Minibinder edits against sporulation protein YqfC

The target is sporulation protein YqfC from Clostridia.

Target sequence: MNLNQHSKNVQQKIAHYLDIPKEIILDLPKITLIGDIQLYIENHRGIIEYTSEKIRIAIAIGELEIGGEKLVIRNITREEMYLDGHIKSVQFNR

Starting minibinder: SKEMEELAEKLAERGVKKLKEKFGYEDWQLNFLKAAMKGPLKELPNLSAQKKFAELFEEYVEEQDEQAPVMEIFKAIDKIYEKAKEAAENQ

Computed backbone of the complex, before any changes:
């Protein structure tokens, strides 16, 4: 089982327990923080703004705004993004 | 300033258009690189530095013989930003 398929199976179980339509939860961004130094995102829709203090990312439900210092994208693919730095805030803007 | 924000948008778009015309990057890669340039462009001290950045980036693209991984271009953007910033500070 690859990581993408495993993650989608978990999302379907969460949708069931929270009474959320499966189609909506499968398209939601999945955000993993490792402390305040690393952030991993699945299901992003691209970058809107990128600076060392603020990164704005398009997502299915609006925008994700990451505030901090020395923010840098370590790697990016069509669906995934890896961010390093000193993360001070994670805010969802609808 | 609004003028610098507008020029940053224009210059970032121009730079990724040159990449698209020369190489086969996908739209998501070009969008990432455009955003990666707009931030540094807005942080440069003046319009002259912004234009120097664009000149250096476009020269970088012209010098490439093969399509580089998008993360290699991303790292080159950081170096080009520093060169453009230094040029403005020495004027």
């Amino acid at each position: 089982m690859n990581l993408n398929q495993h993650s989608k199976n978990v999302q379907q179980k969460i949708a069931h327990y929270l009474d959320i339509p499966k189609e909506i939860i499968l398209d939601l961004p999945k955000i993993t923080l490792i402390g305040d130094i690393q952030l991993y995102i699945e299901n992003h829709r691209g970058i809107i703004e990128y600076t060392s203090e603020k990164i704005r990312i398009a997502i299915a439900i609006g925008e994700l705004e990451i505030g901090g210092e020395k923010l840098v994208i370590r790697n990016i693919t069509r669906e995934e993004m890896y961010l390093d730095g000193h993360i001070k805030s994670v805010q969802f803007n609808r | 300033s609004k003028e610098m924000e507008e020029l940053a948008e224009k210059l970032a778009e121009r730079g990724v258009k040159k990449l698209k015309e020369k190489f086969g990057y996908e739209d998501w890669q070009l969008n990432f690189l455009k955003a990666a340039m707009k931030g540094p462009l807005k942080e440069l001290p003046n319009l002259s530095a912004q234009k120097k950045f664009a000149e250096l980036f476009e020269e970088y693209v012209e010098e490439q013989d093969e399509q580089a991984p998008v993360m290699e271009i991303f790292k080159a953007i950081d170096k080009i930003y520093e060169k453009a910033k230094e040029a403005a500070e020495n004027q």

All structures and binding effects described here come from computation, and none has been measured.

1. W28F/G39Y is a poorer predicted binder than the starting design, which remains the reference. In the binder's second helix, Trp28 lies against target Ile76, Thr77 and Arg78, while Gly39 grazes target Tyr50 and Thr51. The candidate cannot be placed reliably. A smaller ring at 28 or crowding at 39 could be responsible.

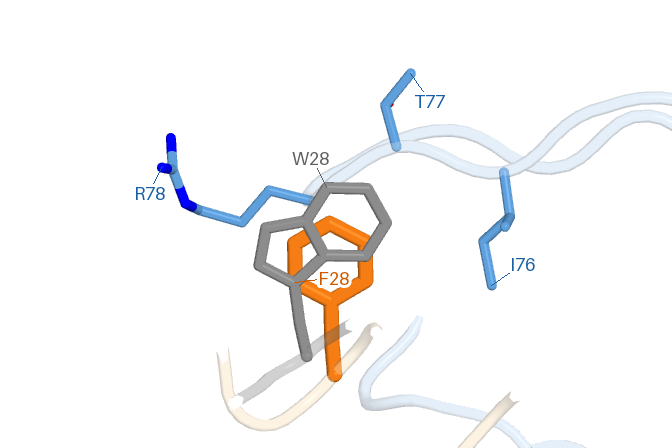
W28F is shown beside target Ile76, Thr77 and Arg78, with the old side chain gray, the new one orange and the target's residues blue. In every panel, a dashed line is a polar contact in that particular model; a bond that most other predictions lack is treated as absent in the text.

2. A35P is expected to reduce affinity sharply. Binder Ala35 rests on target Ile47, and with proline there the model finds no dependable binding mode. Proline lacks a backbone amide hydrogen and probably distorts the second helix.

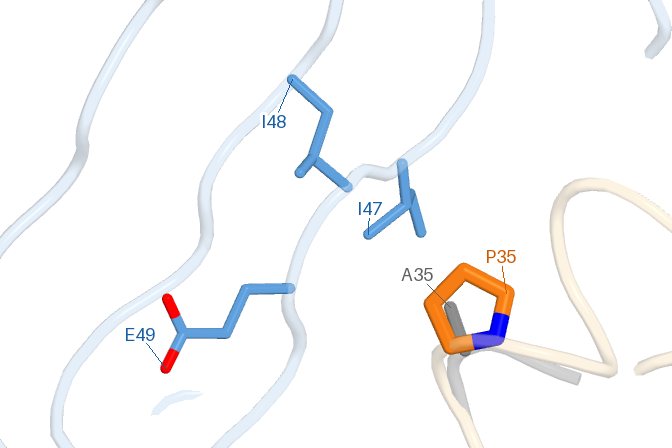
A35P is shown with target Ile47, Ile48 and Glu49.

3. F32L/A35L ranks far lower. In the reference, binder Phe32 covers a hydrophobic patch of target Ile47, Ile73 and Ile76, with Ala35 also touching Ile47. The candidate's position on the target is uncertain. Both leucines are nonpolar, so a mismatch in shape at either site is plausible.

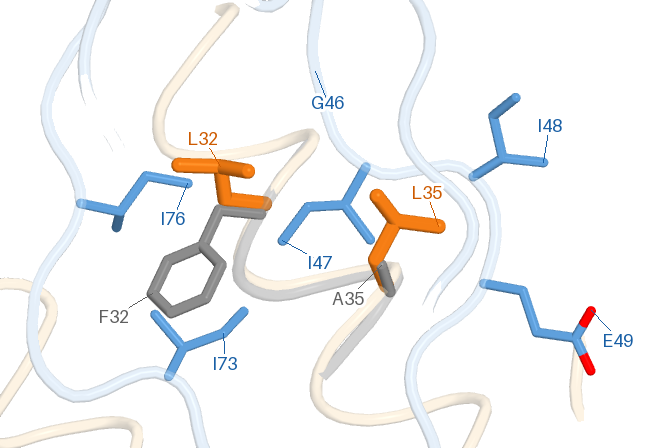
F32L/A35L is overlaid on the earlier design's pose, with target Gly46, Ile47, Ile48, Glu49, Ile73 and Ile76.

4. A35I is expected to enhance affinity and becomes the reference. Where alanine reaches only target Ile47, isoleucine also meets Ile48, Glu49 and Tyr50 along the adjoining strand. This broader packing appears to outweigh the loss of contact between binder Phe32 and target Ile47.

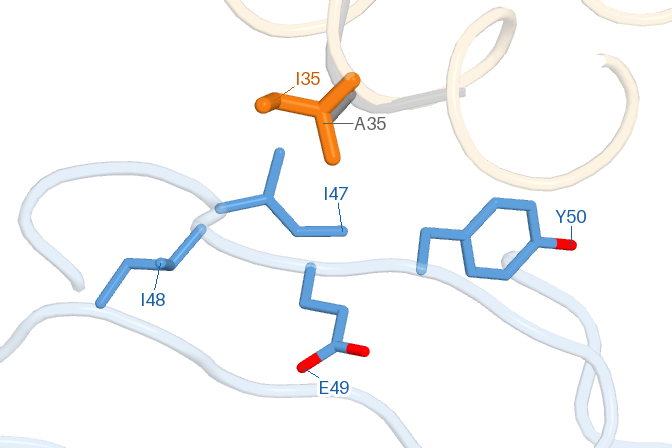
A35I is shown with target Ile47, Ile48, Glu49 and Tyr50.

5. F32L/I35Y is much less likely to bind, by the model. It replaces the binder's ring against target Ile73 and Ile76, along with the isoleucine spanning target Ile47 to Tyr50, and no convincing complex emerges. Tyrosine may be too bulky, but F32L, shared with candidate 3, could account for both results.

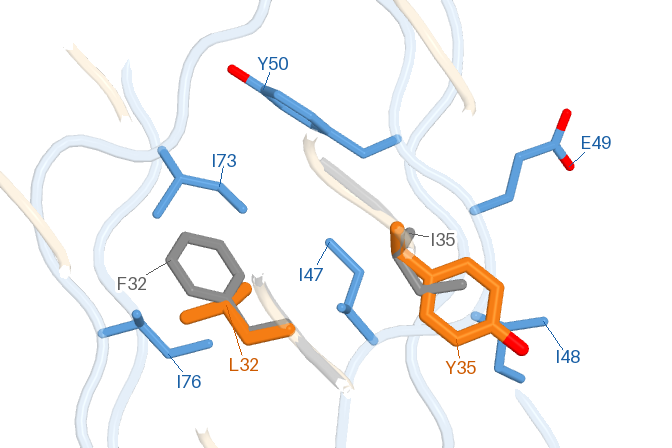
F32L/I35Y is overlaid on the earlier design's pose, with target Ile47, Ile48, Glu49, Tyr50, Ile73 and Ile76.

6. P40L/K42A/V70L is a better predicted binder, and all three edits are carried forward. None of the original residues holds a lasting contact with the target. Binder Leu40 now brushes target Tyr50, Leu70 in the fourth helix brushes target Ile76, and Ala42 stays clear. Binder Phe32, Ala36 and Glu43 gain contacts with target Ile47, Tyr50 and Thr51, respectively. Binder Ile35 loses target Tyr50, and Asn31 loses its hydrogen bond to the target's Ile47 backbone. Removing proline may let the second helix settle better, although no edit is isolated.

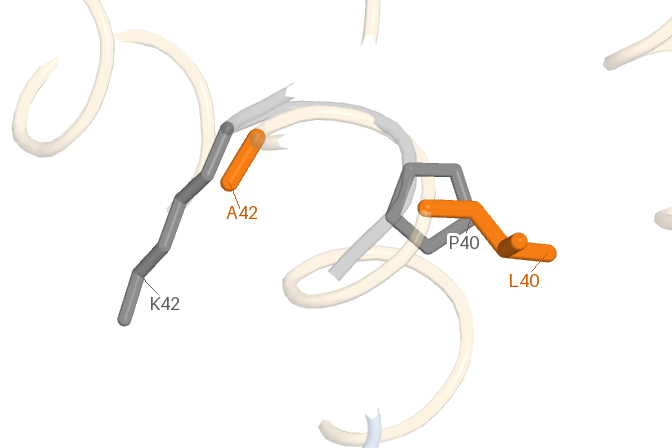
P40L and K42A are shown, with no target residue near enough to be drawn.

7. For F32M, the predicted effect is strongly negative. Methionine keeps target Ile47 and Ile76 and adds Gly46, but gives up Ile73, while binder Trp28 loses target Ile76. Binder Leu40, Leu70 and Met71 gain packing against target Tyr50, Ile76 and Arg74, respectively, without making up the difference. This single edit suggests that a flexible chain fills the isoleucine patch less well than a rigid phenyl ring.

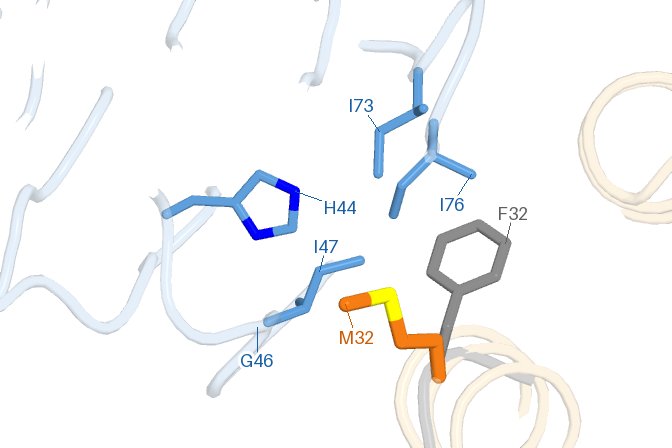
F32M is shown with target His44, Gly46, Ile47, Ile73 and Ile76.

8. E26D/N31A ranks far below the reference. Glu26, in a binder loop, forms a salt bridge with target Arg78, and binder Asn31 lightly touches target Ile47. The edited complex is too uncertain to read. Aspartate keeps the charge but may fall short of the arginine, while alanine removes a side chain capable of hydrogen bonding.

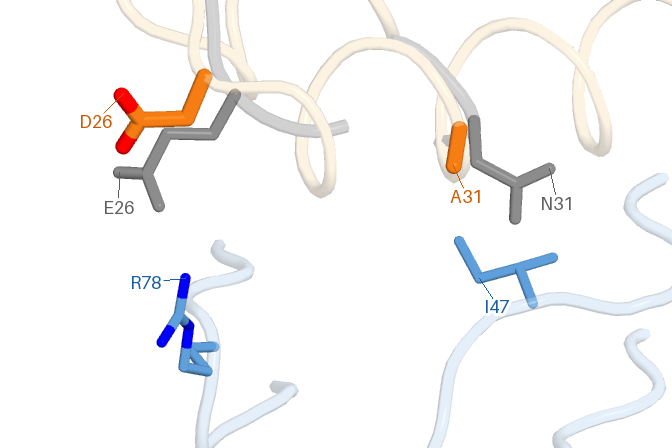
E26D/N31A is shown with target Ile47 and Arg78.

9. M71V is expected to reduce affinity greatly. From the binder's fourth helix, Met71 lies against target Asn75, and with valine the model cannot settle on a binding mode. The short, branched side chain probably lacks the reach of methionine, and it is also less favorable in a helix.

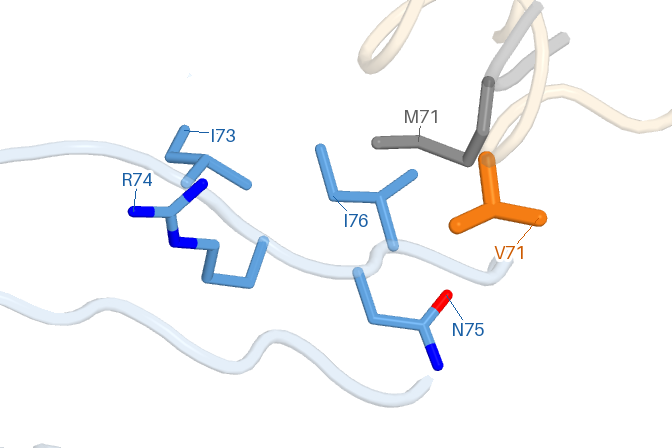
M71V is shown with target Ile73, Arg74, Asn75 and Ile76.

10. I35V/Y81R ranks higher and becomes the reference. Binder Val35 retains the isoleucine's contacts with target Ile47, Ile48 and Glu49, so the smaller β-branched side chain seems sufficient. Position 81, in the fourth helix, engages the target with neither tyrosine nor arginine. These contacts do not explain the gain, and neither edit can be credited alone.

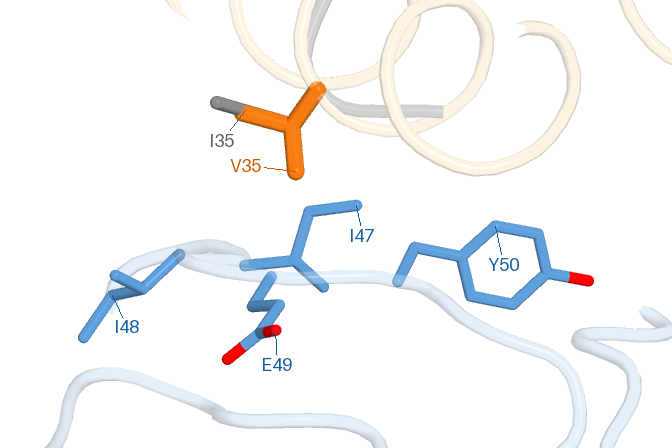
I35V is shown with target Ile47, Ile48, Glu49 and Tyr50.

11. R14K leaves predicted affinity about the same, and the reference stands. The edit preserves a positive charge in the binder's first helix, where neither side chain has a persistent partner on the target.

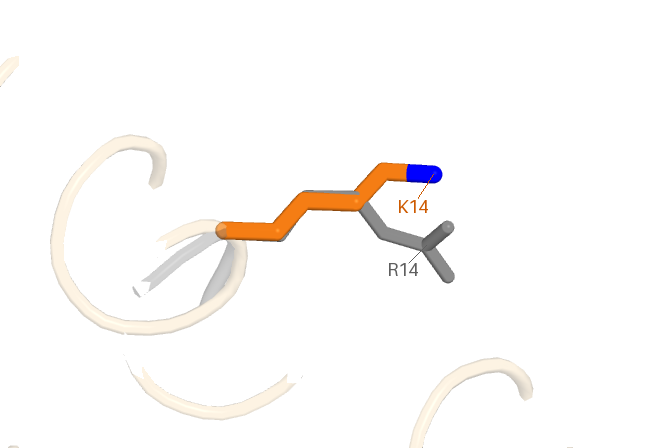
R14K is shown, with no target residue within drawing range.

12. W28D/F32W is a much poorer predicted binder. The reference sets Trp28 against target Ile76, Thr77 and Arg78, and Phe32 against the isoleucine patch, whereas the candidate has no reliable placement. Aspartate could pair with target Arg78 but sacrifices a broad packing surface, and tryptophan may overfill position 32.

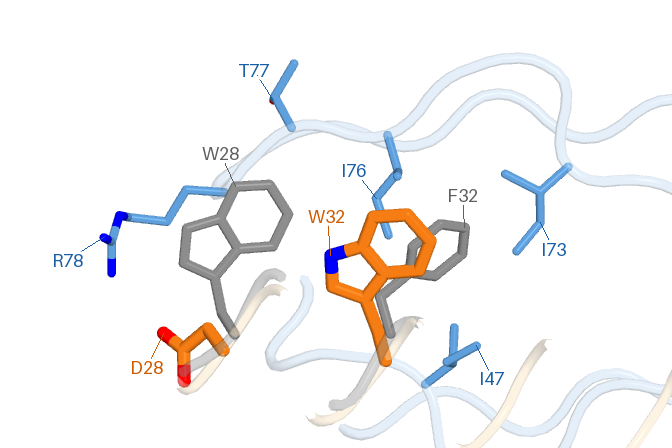
W28D/F32W is overlaid on the earlier design's pose, with target Ile47, Ile73, Ile76, Thr77 and Arg78.

13. Y60F ranks roughly level with the reference and is not kept. It removes a hydroxyl from the binder's third helix, at a position with no regular target contact before or after.

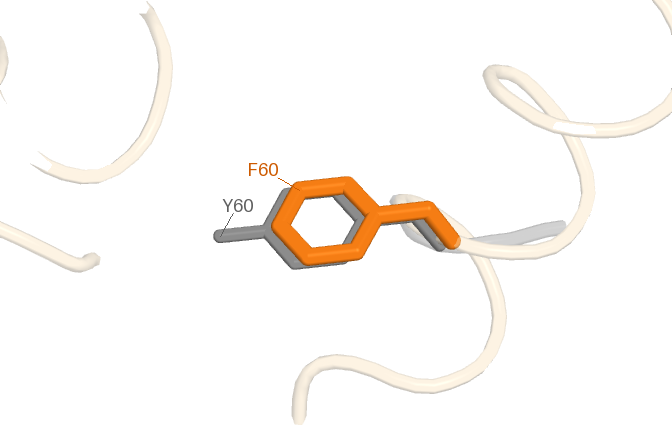
Y60F is shown, with no target residue close enough to appear.

14. The predicted effect of F32I/L40F is strongly negative. Binder Phe40 meets target Tyr50 as Leu40 does, while Ile32 holds target Ile47 and Ile76 but misses Ile73. Binder Trp28 again loses target Ile76, and Met71 again picks up target Arg74. The resemblance to F32M points to the missing ring at 32, though L40F may contribute.

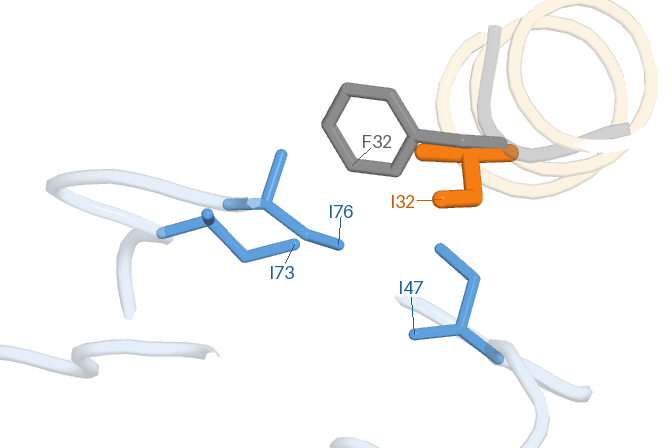
F32I is shown with target Ile47, Ile73 and Ile76.

15. N31L/E43L is far less likely to bind, by the model. In the current reference, binder Asn31 hydrogen-bonds to the backbone of target Ile47. Binder Glu43 lies against target Thr51 and Ser52 and hydrogen-bonds to both the backbone and side chain of Ser52. Leucine side chains can make none of these bonds: Leu31 only skims Ile47, and Leu43 disengages. The lost polar contacts are the likely cause, in unknown shares.

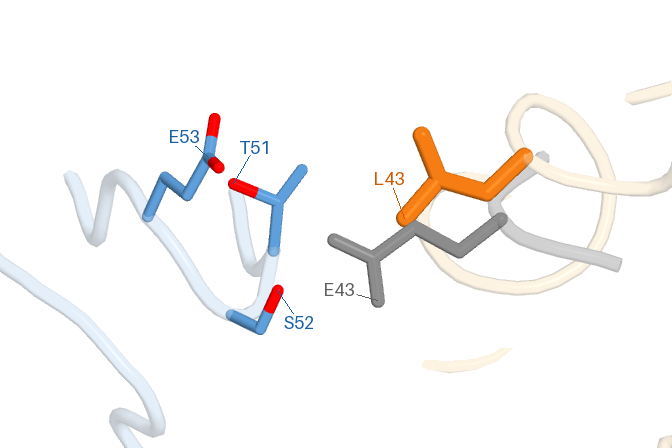
E43L is shown with target Thr51, Ser52 and Glu53.

16. W28F/V35L/M71I is expected to reduce affinity substantially. It alters the binder residues facing target Ile76 to Arg78, Ile47 to Glu49, and Asn75, respectively, and yields no trustworthy complex. All three remain hydrophobic, which suggests that shape matters. Isoleucine at 71 may share the drawback of valine, but the effects cannot be separated.

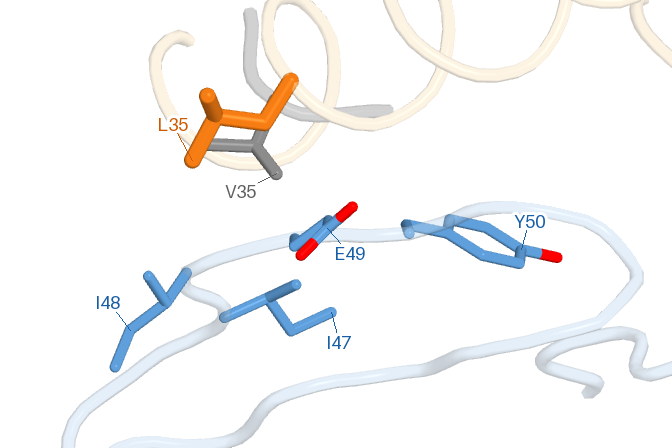
V35L is shown with target Ile47, Ile48, Glu49 and Tyr50.

17. E26G/W28N ranks much lower. Glycine removes the binder's salt bridge to target Arg78, and asparagine replaces the indole lying along target Ile76 to Arg78. The model gives no clear placement, plausibly because both holds on this end of the site are weakened together.

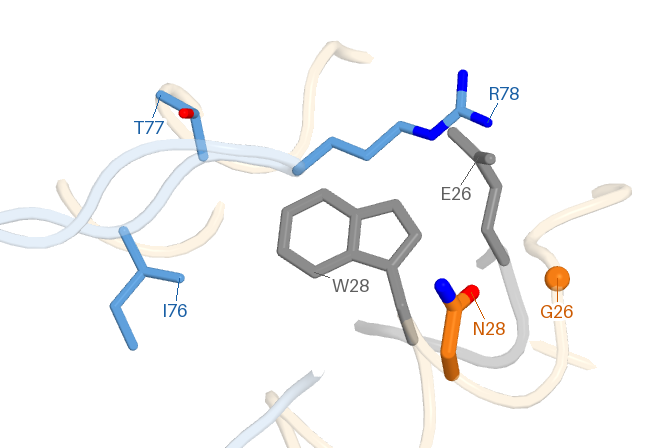
E26G/W28N is shown with target Ile76, Thr77 and Arg78.

The best design overall is candidate 10, which carries A35V/P40L/K42A/V70L/Y81R relative to the start. It is a far better predicted binder than the starting design, and its interface is modelled with confidence.

Final sequence: SKEMEELAEKLAERGVKKLKEKFGYEDWQLNFLKVAMKGLLAELPNLSAQKKFAELFEEYVEEQDEQAPLMEIFKAIDKIREKAKEAAENQ

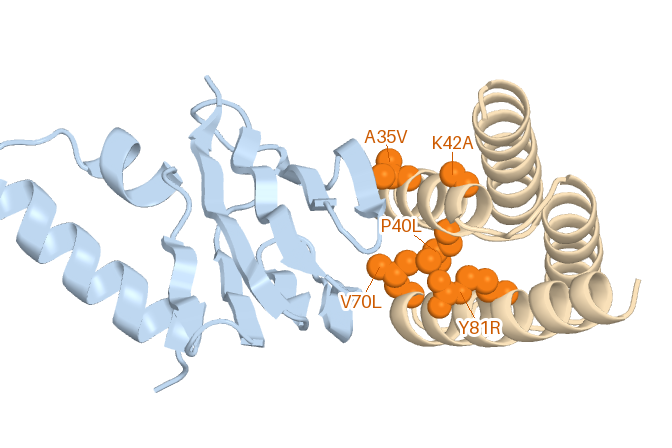
The whole final complex is shown with the target pale blue, the binder pale orange and the side chains that differ from the start as orange spheres.

The predictions favor a binder with closely fitted hydrophobic side chains across two stretches of the target, Ile47 to Ser52 and Ile73 to Arg78. Single edits give the clearest support to three binder positions: phenylalanine at 32 on the isoleucine patch, a compact β-branched residue at 35 (isoleucine, or valine as in the best design) along target Ile47 to Glu49, and a long methionine at 71 against target Asn75. Binder Ala36, Leu40 and Phe74 meet target Tyr50, and Phe74 also reaches target Ile73.

Around this core, the predictions favor keeping the binder's broad Trp28 ring on target Ile76 to Arg78, Glu26 paired with target Arg78, and Asn31 and Glu43 hydrogen-bonded to target Ile47 and Ser52, although these four are changed only in combinations. They argue against proline at 35, methionine at 32 and valine at 71. Every other replacement of Phe32, and leucine or tyrosine at 35, also fares poorly, but always alongside other edits. Conservative changes at binder positions 14 and 60 make little predicted difference.